The target is an anti-anti-sigma factor from Cohnella, or possibly one domain of it. Its binding site comprises the end of a helix, the turn and strand that follow, and a neighbouring loop. The binder is a 122-residue nanobody, and numbering is sequential along each chain.

Target: MKCDIRREDGTVTVVLSGRIGVAEAVELRHRLFPELTAGILGVLLRMDEVADLDSSGLGLLLALRNLSADIGATFEIKNAGAWLGPKLGAVGLASR

Starting binder: QVQLVESGGALVQPGGSLRLSCAASGFTVRNYVMRWYRQAPGKEREWVATILPRTGDPAYEDSVKGRFTISRDDARNTVYLQMNSLKPEDTAVYYCAKPGPNKGRSTPEYSWGQGTQVTVSS

This is the structural model for those sequences.
């Protein structure tokens, strides 16, 4: 798993690649949740390079959406591929 | 029904101070994210300040840090913006805002007040 985190104009952009399982979800939680503070207006995840995502990874995405809502930030997933889109839809996440 | 009513906007000299109020009805402000935005003539609305539910943790846009303070009075269900050391660049209509529920969207719908005009000029 690779993760690149950028912060621009109140938006936290996260570029994810590779496989996101249990260990990766724990690492992402530790890296991302501290970035989601009162000054953040939006969270953008780019997932076009994600090759695999299990239930732990989906749970992390839901937790990120919930935390984003708690601070009033937008939450958006971009470039989910054909294999990932249906998984996201099944848990009530939308990709654009 | 959610309503937000801003007041306290005025004409002030540079270096002056103002306190804006946002009286809210239809919800309890303590339980929600509340924000101030402003819109200068010919520009898009820009974020100014946020106050988080319960804790009251604040955040500010860089150009107003140290000059503006967002606060909340739970008994009056009112959000405030204390503006000190005002500059001509602070001239704008100031809006109180509440992000709404996502309702299955990634982007919350905002509830807005009518705005209050702040003019900083000699």
């Amino acid at each position: 798993m690779k993760c690149d985190i950028r912060r621009e104009d109140g938006t936290v952009t996260v570029v994810l690649s590779g496989r996101i399982g249990v260990a990766e979800a724990v690492e992402l939680r530790h890296r991302l949740f501290p970035e989601l503070t009162a000054g953040i207006l939006g969270v953008l995840l780019r997932m076009d390079e994600v090759a695999d995502l299990d239930s732990s990874g989906l749970g992390l995405l839901l937790a990120l959406r919930n935390l984003s809502a708690d601070i009033g930030a937008t939450f958006e997933i971009k470039n989910a591929g054909a294999w990932l889109g249906p998984k996201l839809g099944a848990v009530g996440l939308a990709s654009r | 029904q959610v309503q937000l009513v801003e007041s306290g906007g005025a004409l002030v000299q540079p270096g002056g101070s103002l306190r804006l109020s946002c009286a809210a009805s239809g919800f309890t402000v303590r339980n929600y994210v509340m924000r101030w935005y402003r819109q200068a003539p010919g520009k898009e609305r820009e974020w100014v300040a946020t106050i988080l539910p319960r804790t009251g943790d604040p955040a500010y846009e860089d150009s107003v840090k140290g000059r503006f303070t967002i606060s909340r009075d739970d008994a009056r269900n009112t959000v405030y913006l204390q503006m000190n050391s005002l500059k001509p660049e602070d001239t704008a209509v100031y809006y109180c805002a509440k992000p709404g529920p996502n309702k299955g969207r990634s982007t919350p719908e905002y509830s807005w007040g009518q705005g209050t005009q702040v003019t900083v000029s000699s």

All structures and binding outcomes are computed predictions, not laboratory measurements.

In the starting binder, Val33 and Arg35 of CDR1 meet target Ile71 and Gly72 at the helix end. Framework Trp47 rests on target Gly39 and Leu41, while Leu52 and Ala59 of CDR2 cover target Ala38. CDR3 runs beside the target strand at Thr74 and Phe75. Each mutant is made from the running best and compared with it.

The first mutant combines S106W and T107Y in CDR3. Ser106 shares a backbone hydrogen bond with target Phe75, and Thr107 lies against target Thr74. In short, binding is likely worse. The mutant cannot be placed reliably on the target. Two aromatic rings may crowd the strand, although their effects cannot be separated.

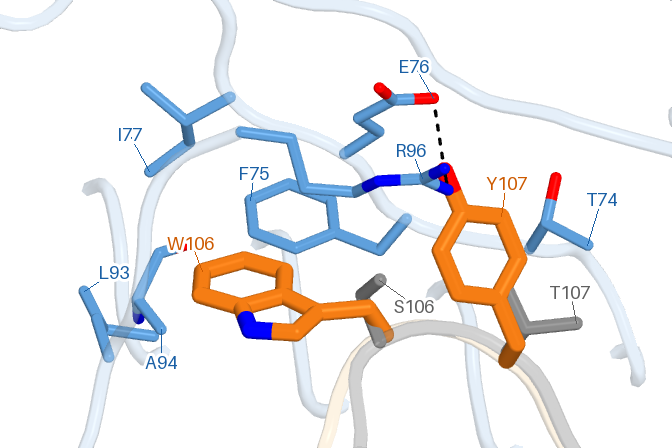
S106W and T107Y beside target Thr74 and Phe75, with old side chains in gray, new ones in orange and target residues in blue. Only one of the repeated predictions is pictured each time, with dashes for its possible hydrogen bonds; only those that persist from model to model count as bonds in the text.

P58T and K103Y replace a CDR2 proline that grazes target Ala38 and a CDR3 lysine with no lasting contact. Put simply, the pair is predicted to make the binder stick more tightly, and both changes are carried forward. Thr58 remains marginal, whereas Tyr103 rests against target Ala69. The new helix contact is a plausible cause, but neither change is tested alone.

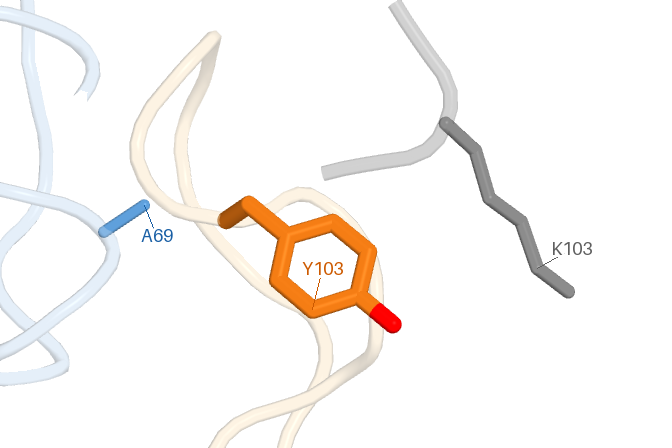
K103Y near target Ala69, with the old binder laid onto the new pose.

R105S removes a CDR3 arginine that sits near the like charge of target Arg65. The mutant is likely on par with the running best and is not kept. Ser105 forms a backbone hydrogen bond with target Phe75. The contacts do not explain why this bond and the removal of the charge bring no gain.

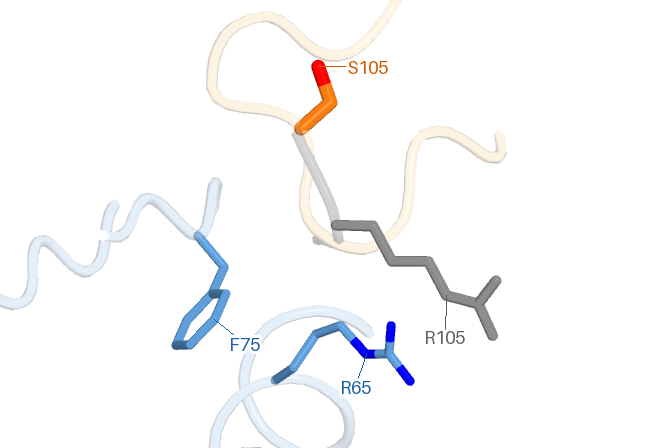
R105S with target Arg65 and Phe75.

Y103W and G104I enlarge the tyrosine on target Ala69 and a glycine that brushes target Arg65, Ala73, Thr74 and Phe75. With these changes, the modelled interaction is severely undermined. No dependable binding arrangement emerges, perhaps because the loop lacks room for so much added bulk between helix and strand.

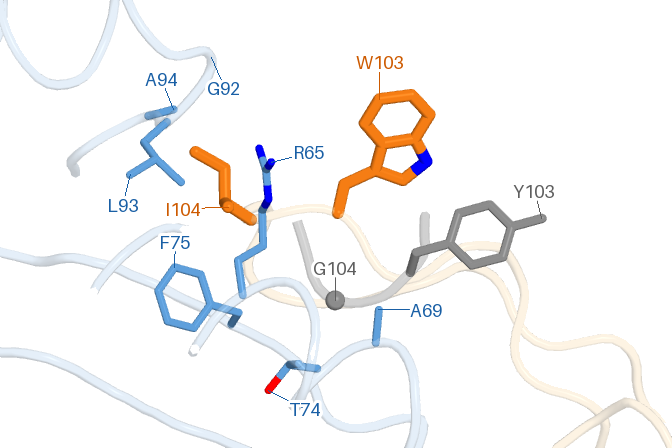
Y103W and G104I laid onto the earlier pose, near target Arg65, Ala69 and Phe75.

V33N puts a polar amide where the binder's valine lies against target Ile71 and Gly72. The short version is likely much worse binding. The binder's position becomes uncertain. Asparagine probably suits this nonpolar contact poorly, since burying an amide without hydrogen-bond partners is costly.

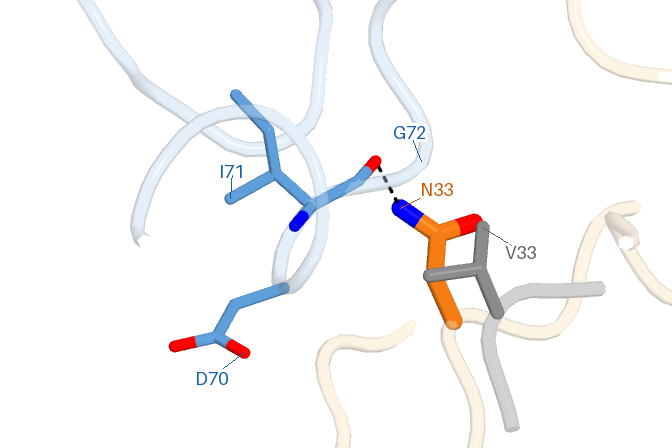
V33N with target Asp70, Ile71 and Gly72.

V33I lengthens the same valine by one carbon, and the accompanying D57S replaces a CDR2 aspartate at the edge of target Ala38. Together they are expected to make the binder stick far less tightly. The complex is too uncertain to assign contacts. A tight fit at position 33 could explain this, but so could the loss of Asp57.

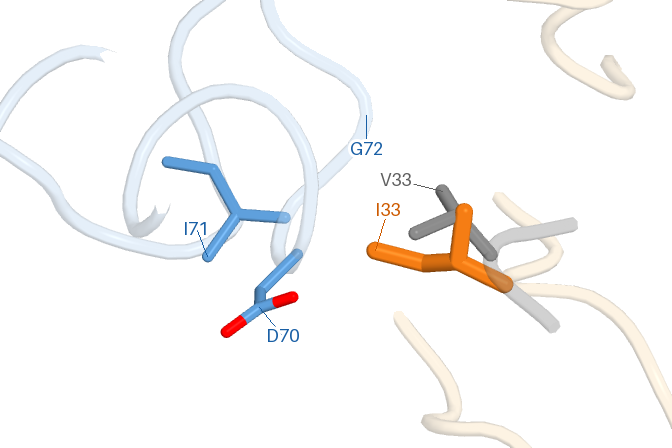
V33I with target Asp70, Ile71 and Gly72.

P99V changes a CDR3 proline that only skims target Gly72 in the running best. This mutant is likely a far tighter binder and becomes the running best. Val99 sits against Gly72, and binder Pro108 gains contact with target Ala73, although Tyr103 leaves target Ala69. Releasing the proline's backbone constraint may let CDR3 settle more closely around the turn.

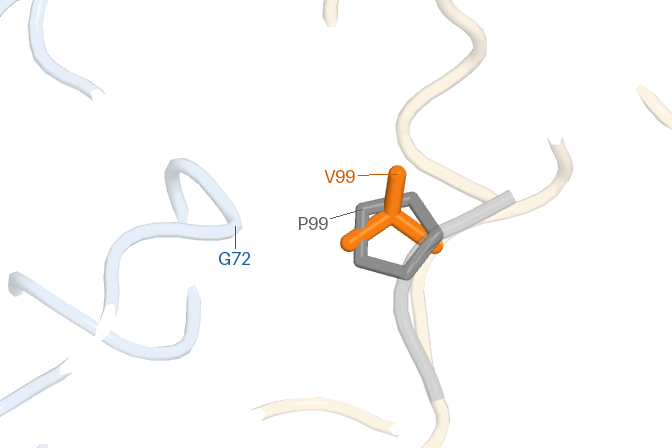
P99V beside target Gly72.

R35L and S106M alter two hydrogen-bonding positions. Arg35 bonds to the backbone of target Ile71 and Gly72 and leans on target Leu41, while Ser106 pairs with target Phe75. Owing to these changes, the predicted interaction is greatly weakened. No reliable complex results. Leucine cannot supply the arginine's hydrogen bonds, though methionine may also contribute.

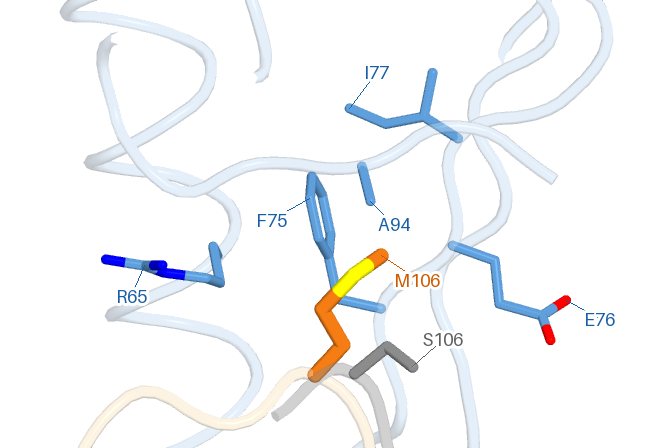
S106M near target Arg65, Phe75 and Glu76.

R35N and S106T place small polar residues at those same contacts. In brief, binding is likely much worse. The binder again lacks a well-defined position. Asparagine is probably too short to reach the helix end, but an effect of the branched threonine cannot be excluded.

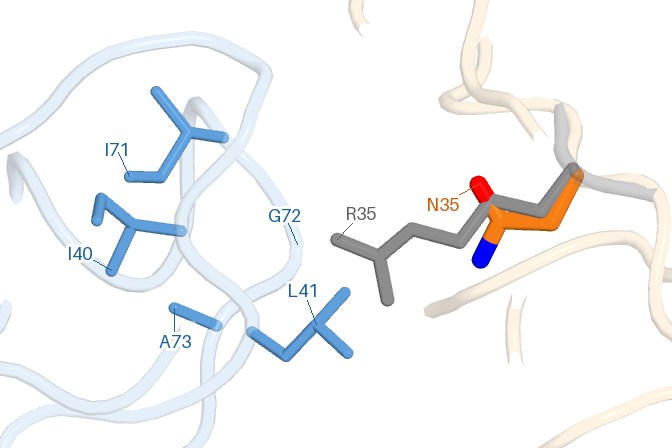
R35N laid onto the earlier pose, near target Leu41, Ile71 and Gly72.

G104A adds a methyl group to the CDR3 glycine, which now lightly touches only target Arg65. Simply put, the binder is predicted to hold on more tightly, and the change is kept. Ala104 makes no persistent contact itself. However, binder Pro101 now meets target Ala69, and Tyr103 lies against target Arg65 and forms a backbone hydrogen bond with it. Alanine is less flexible than glycine and may steady a loop shape that presents these neighbours to the helix.

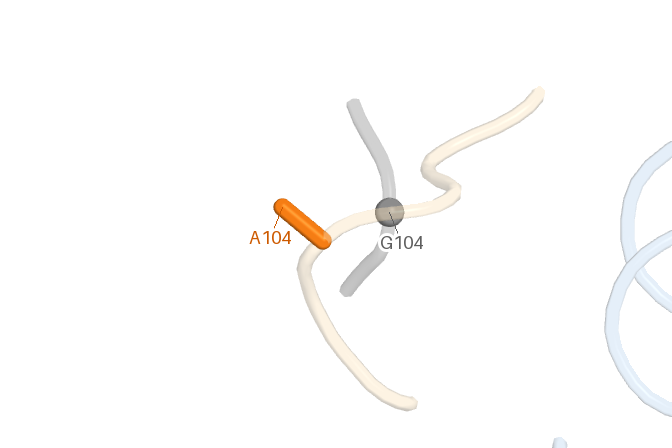
G104A, with no target residue close enough to be drawn.

R35Y substitutes an aromatic ring for the arginine that contacts target Leu41 and bonds to the backbone of Ile71 and Gly72. The mutant is likely far looser than the running best. Its placement is unresolved, which suggests that a rigid ring with one hydroxyl cannot reproduce arginine's hydrogen bonds.

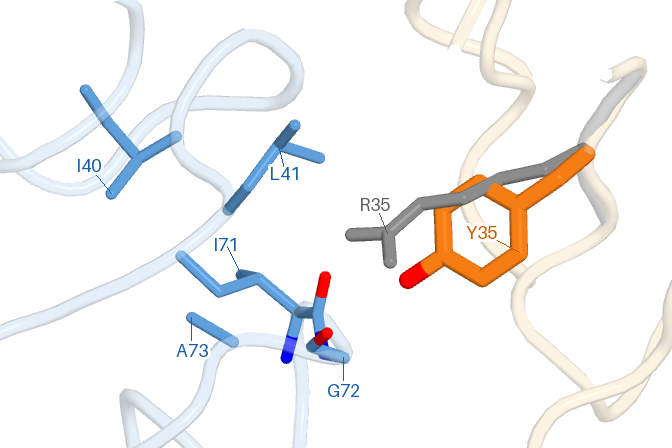
R35Y laid onto the earlier pose, near target Leu41, Ile71 and Gly72.

S106D introduces a negative charge at the serine paired with target Phe75. The computed interaction is essentially undisturbed, and serine stays. Asp106 retains the bond, presumably because it joins main-chain atoms and does not need the serine hydroxyl.

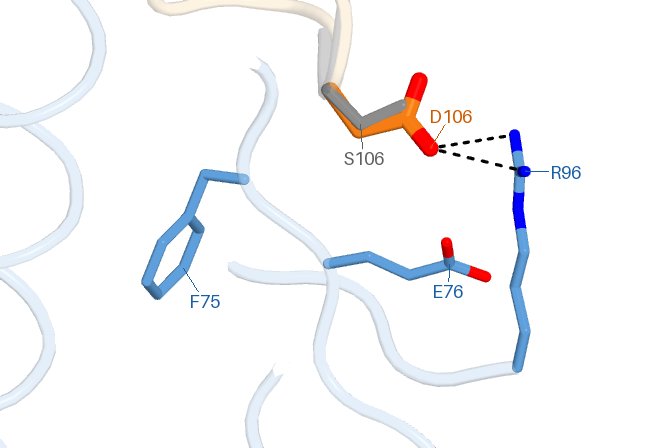
S106D with target Phe75, Glu76 and Arg96.

S106N places a neutral amide at the same strand contact. The short version is likely no change in binding, so the running best stands. Asn106 keeps the main-chain bond, adds a hydrogen bond to the backbone of target Phe75 and rests against that residue. These additions may only repay the cost of removing water from the amide.

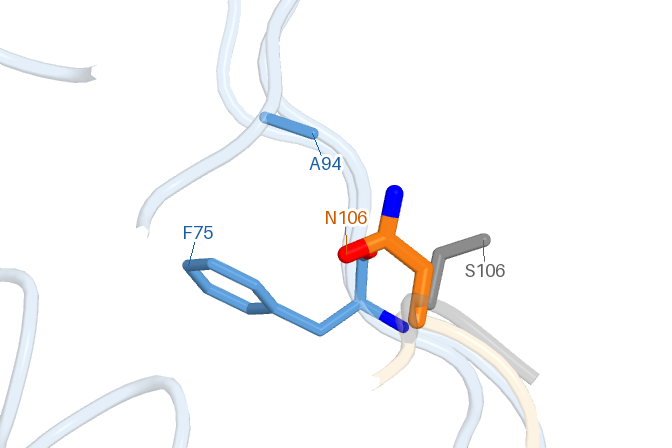
S106N with target Phe75 and Ala94.

R35Q exchanges the arginine bonded to target Ile71 and Gly72 for a shorter, uncharged hydrogen-bond donor. Put simply, the binder is expected to stick far less tightly. No trustworthy arrangement is found. Polarity alone appears insufficient, and arginine's reach and charge probably both suit the carbonyl oxygens exposed at a helix end.

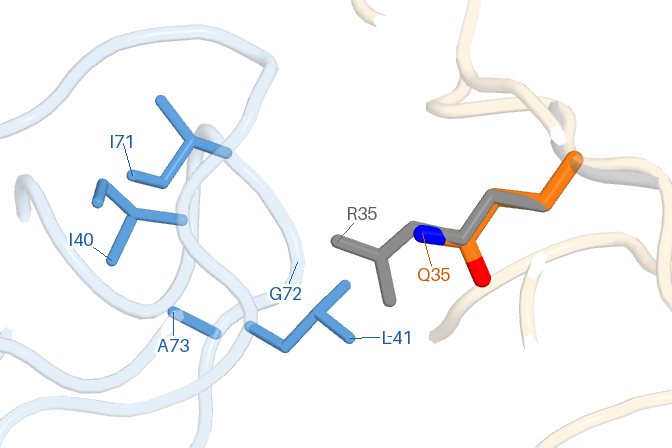
R35Q laid onto the earlier pose, near target Leu41, Ile71 and Gly72.

T107I replaces a CDR3 threonine that now only brushes target Thr74. Binding is likely level with the running best, and the change is not retained. Ile107 is just as peripheral, so its added nonpolar surface probably finds little to cover.

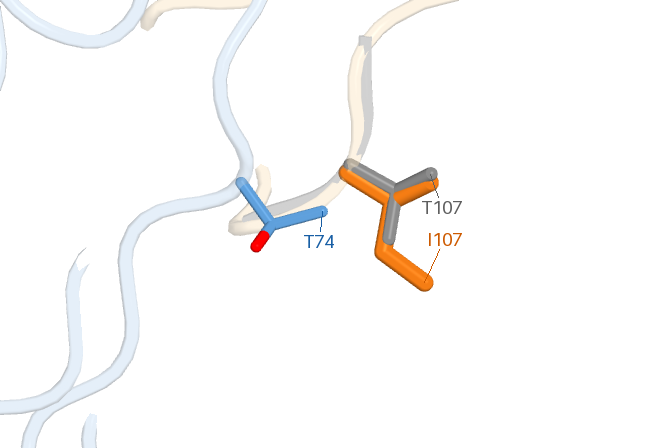
T107I beside target Thr74.

L52K puts a charge on the CDR2 position that bridges target Ala38 and Ile71. Due to this change, the predicted interaction is badly undermined. The binder has no clear position, probably because these nonpolar residues offer nothing to compensate a partly buried lysine.

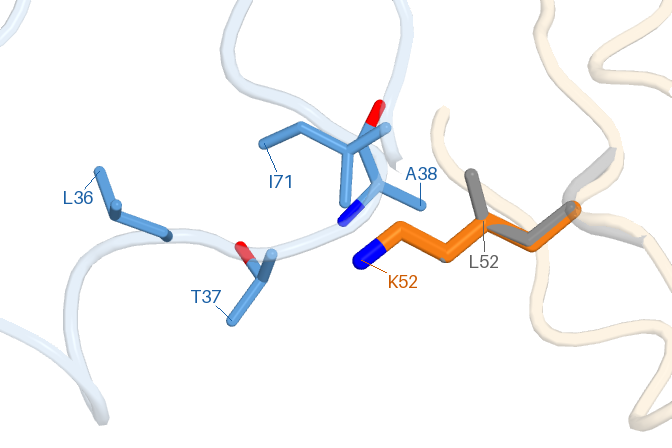
L52K laid onto the earlier pose, near target Ala38 and Ile71.

P108G removes the CDR3 ring that lies across target Gly72, Ala73 and Thr74. In short, binding is likely much worse. Gly108 has no stable contact, Pro101 leaves target Ala69, and Tyr103 loses its bond to target Arg65 and its contact with Asn66. Binder Val33 gains contact with target Gly72 and Ala104 pairs with the backbone of target Phe75, but these do not compensate. The proline seems both to cover the turn and to hold CDR3 in shape.

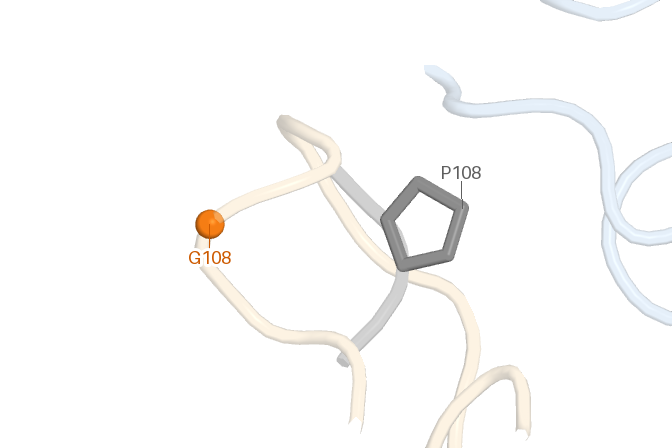
P108G, with the old binder laid onto the new pose and no target residue close enough to be drawn.

R35F and P101L replace the arginine bonded to target Ile71 and Gly72 and the proline resting on target Ala69. The mutant is likely much looser than the running best. Its contacts cannot be assigned with confidence. Losing the arginine could suffice, as in the single changes at that position, so the effect of Leu101 remains unknown.

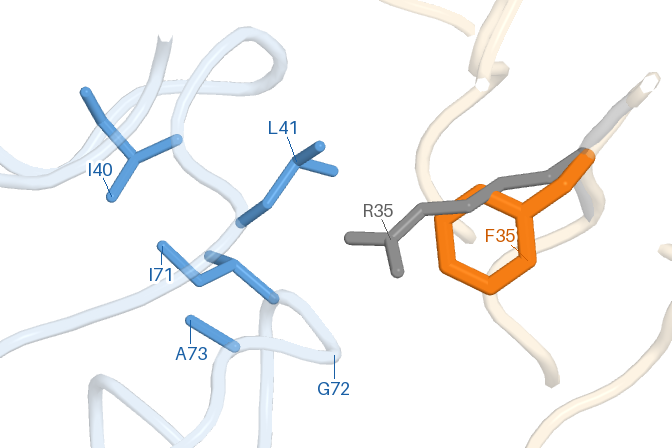
R35F laid onto the earlier pose, near target Leu41, Ile71 and Gly72.

G100P constrains a CDR3 glycine that has no regular contact with the target. With this change, the modelled interaction is weakened. Pro100 also stays off the target. Although Val33 gains contact with target Gly72, Pro101 loses target Ala69, and Tyr103 loses its bond to target Arg65 and its contact with Asn66. Proline probably bends the loop away from the helix.

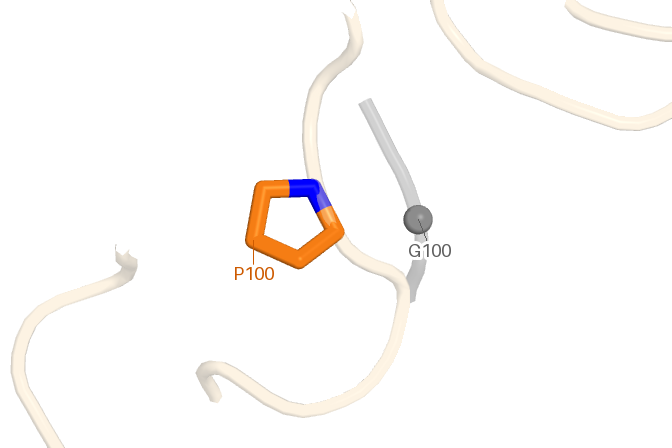
G100P, with no target residue close enough to be drawn.

The best design overall carries P58T, P99V, K103Y and G104A. Its interface is modelled with confidence, and its predicted binding is far better than that of the starting binder.

Final binder: QVQLVESGGALVQPGGSLRLSCAASGFTVRNYVMRWYRQAPGKEREWVATILPRTGDTAYEDSVKGRFTISRDDARNTVYLQMNSLKPEDTAVYYCAKVGPNYARSTPEYSWGQGTQVTVSS

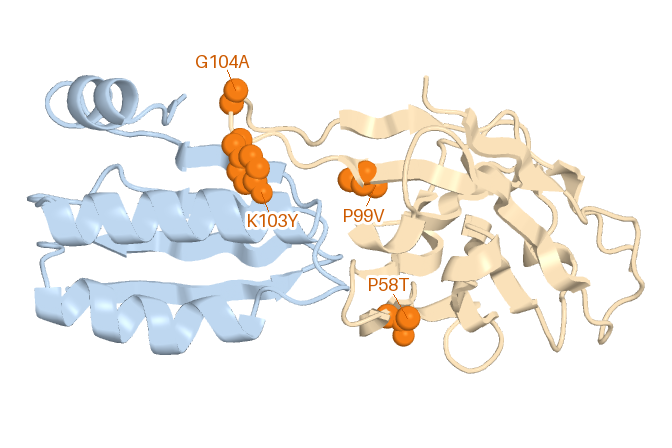
The final complex, with the target in pale blue, the binder in pale orange and side chains that differ from the start as orange spheres.

The predictions favor a binder that surrounds target Ile71 and Gly72. Arginine at binder position 35 supplies hydrogen bonds to their backbone, and every mutant lacking it fares far worse. Around it, nonpolar Val33, Trp47, Leu52, Ala59 and Val99 cover the helix end and neighbouring loop, while Pro108 covers the turn. In CDR3, a small alanine at 104 appears to position Pro101 and Tyr103 on the helix, where the tyrosine contacts target Arg65, Asn66 and Ala69 and hydrogen-bonds to Asp70. Position 106 pairs with the target strand through its backbone and accepts serine, aspartate or asparagine, and the single changes at 105 and 107 make little difference. The predictions disfavor a polar amide at 33, a positive charge at 52, proline at 100 and glycine at 108, as well as paired bulky replacements at 103 and 104 or at 106 and 107.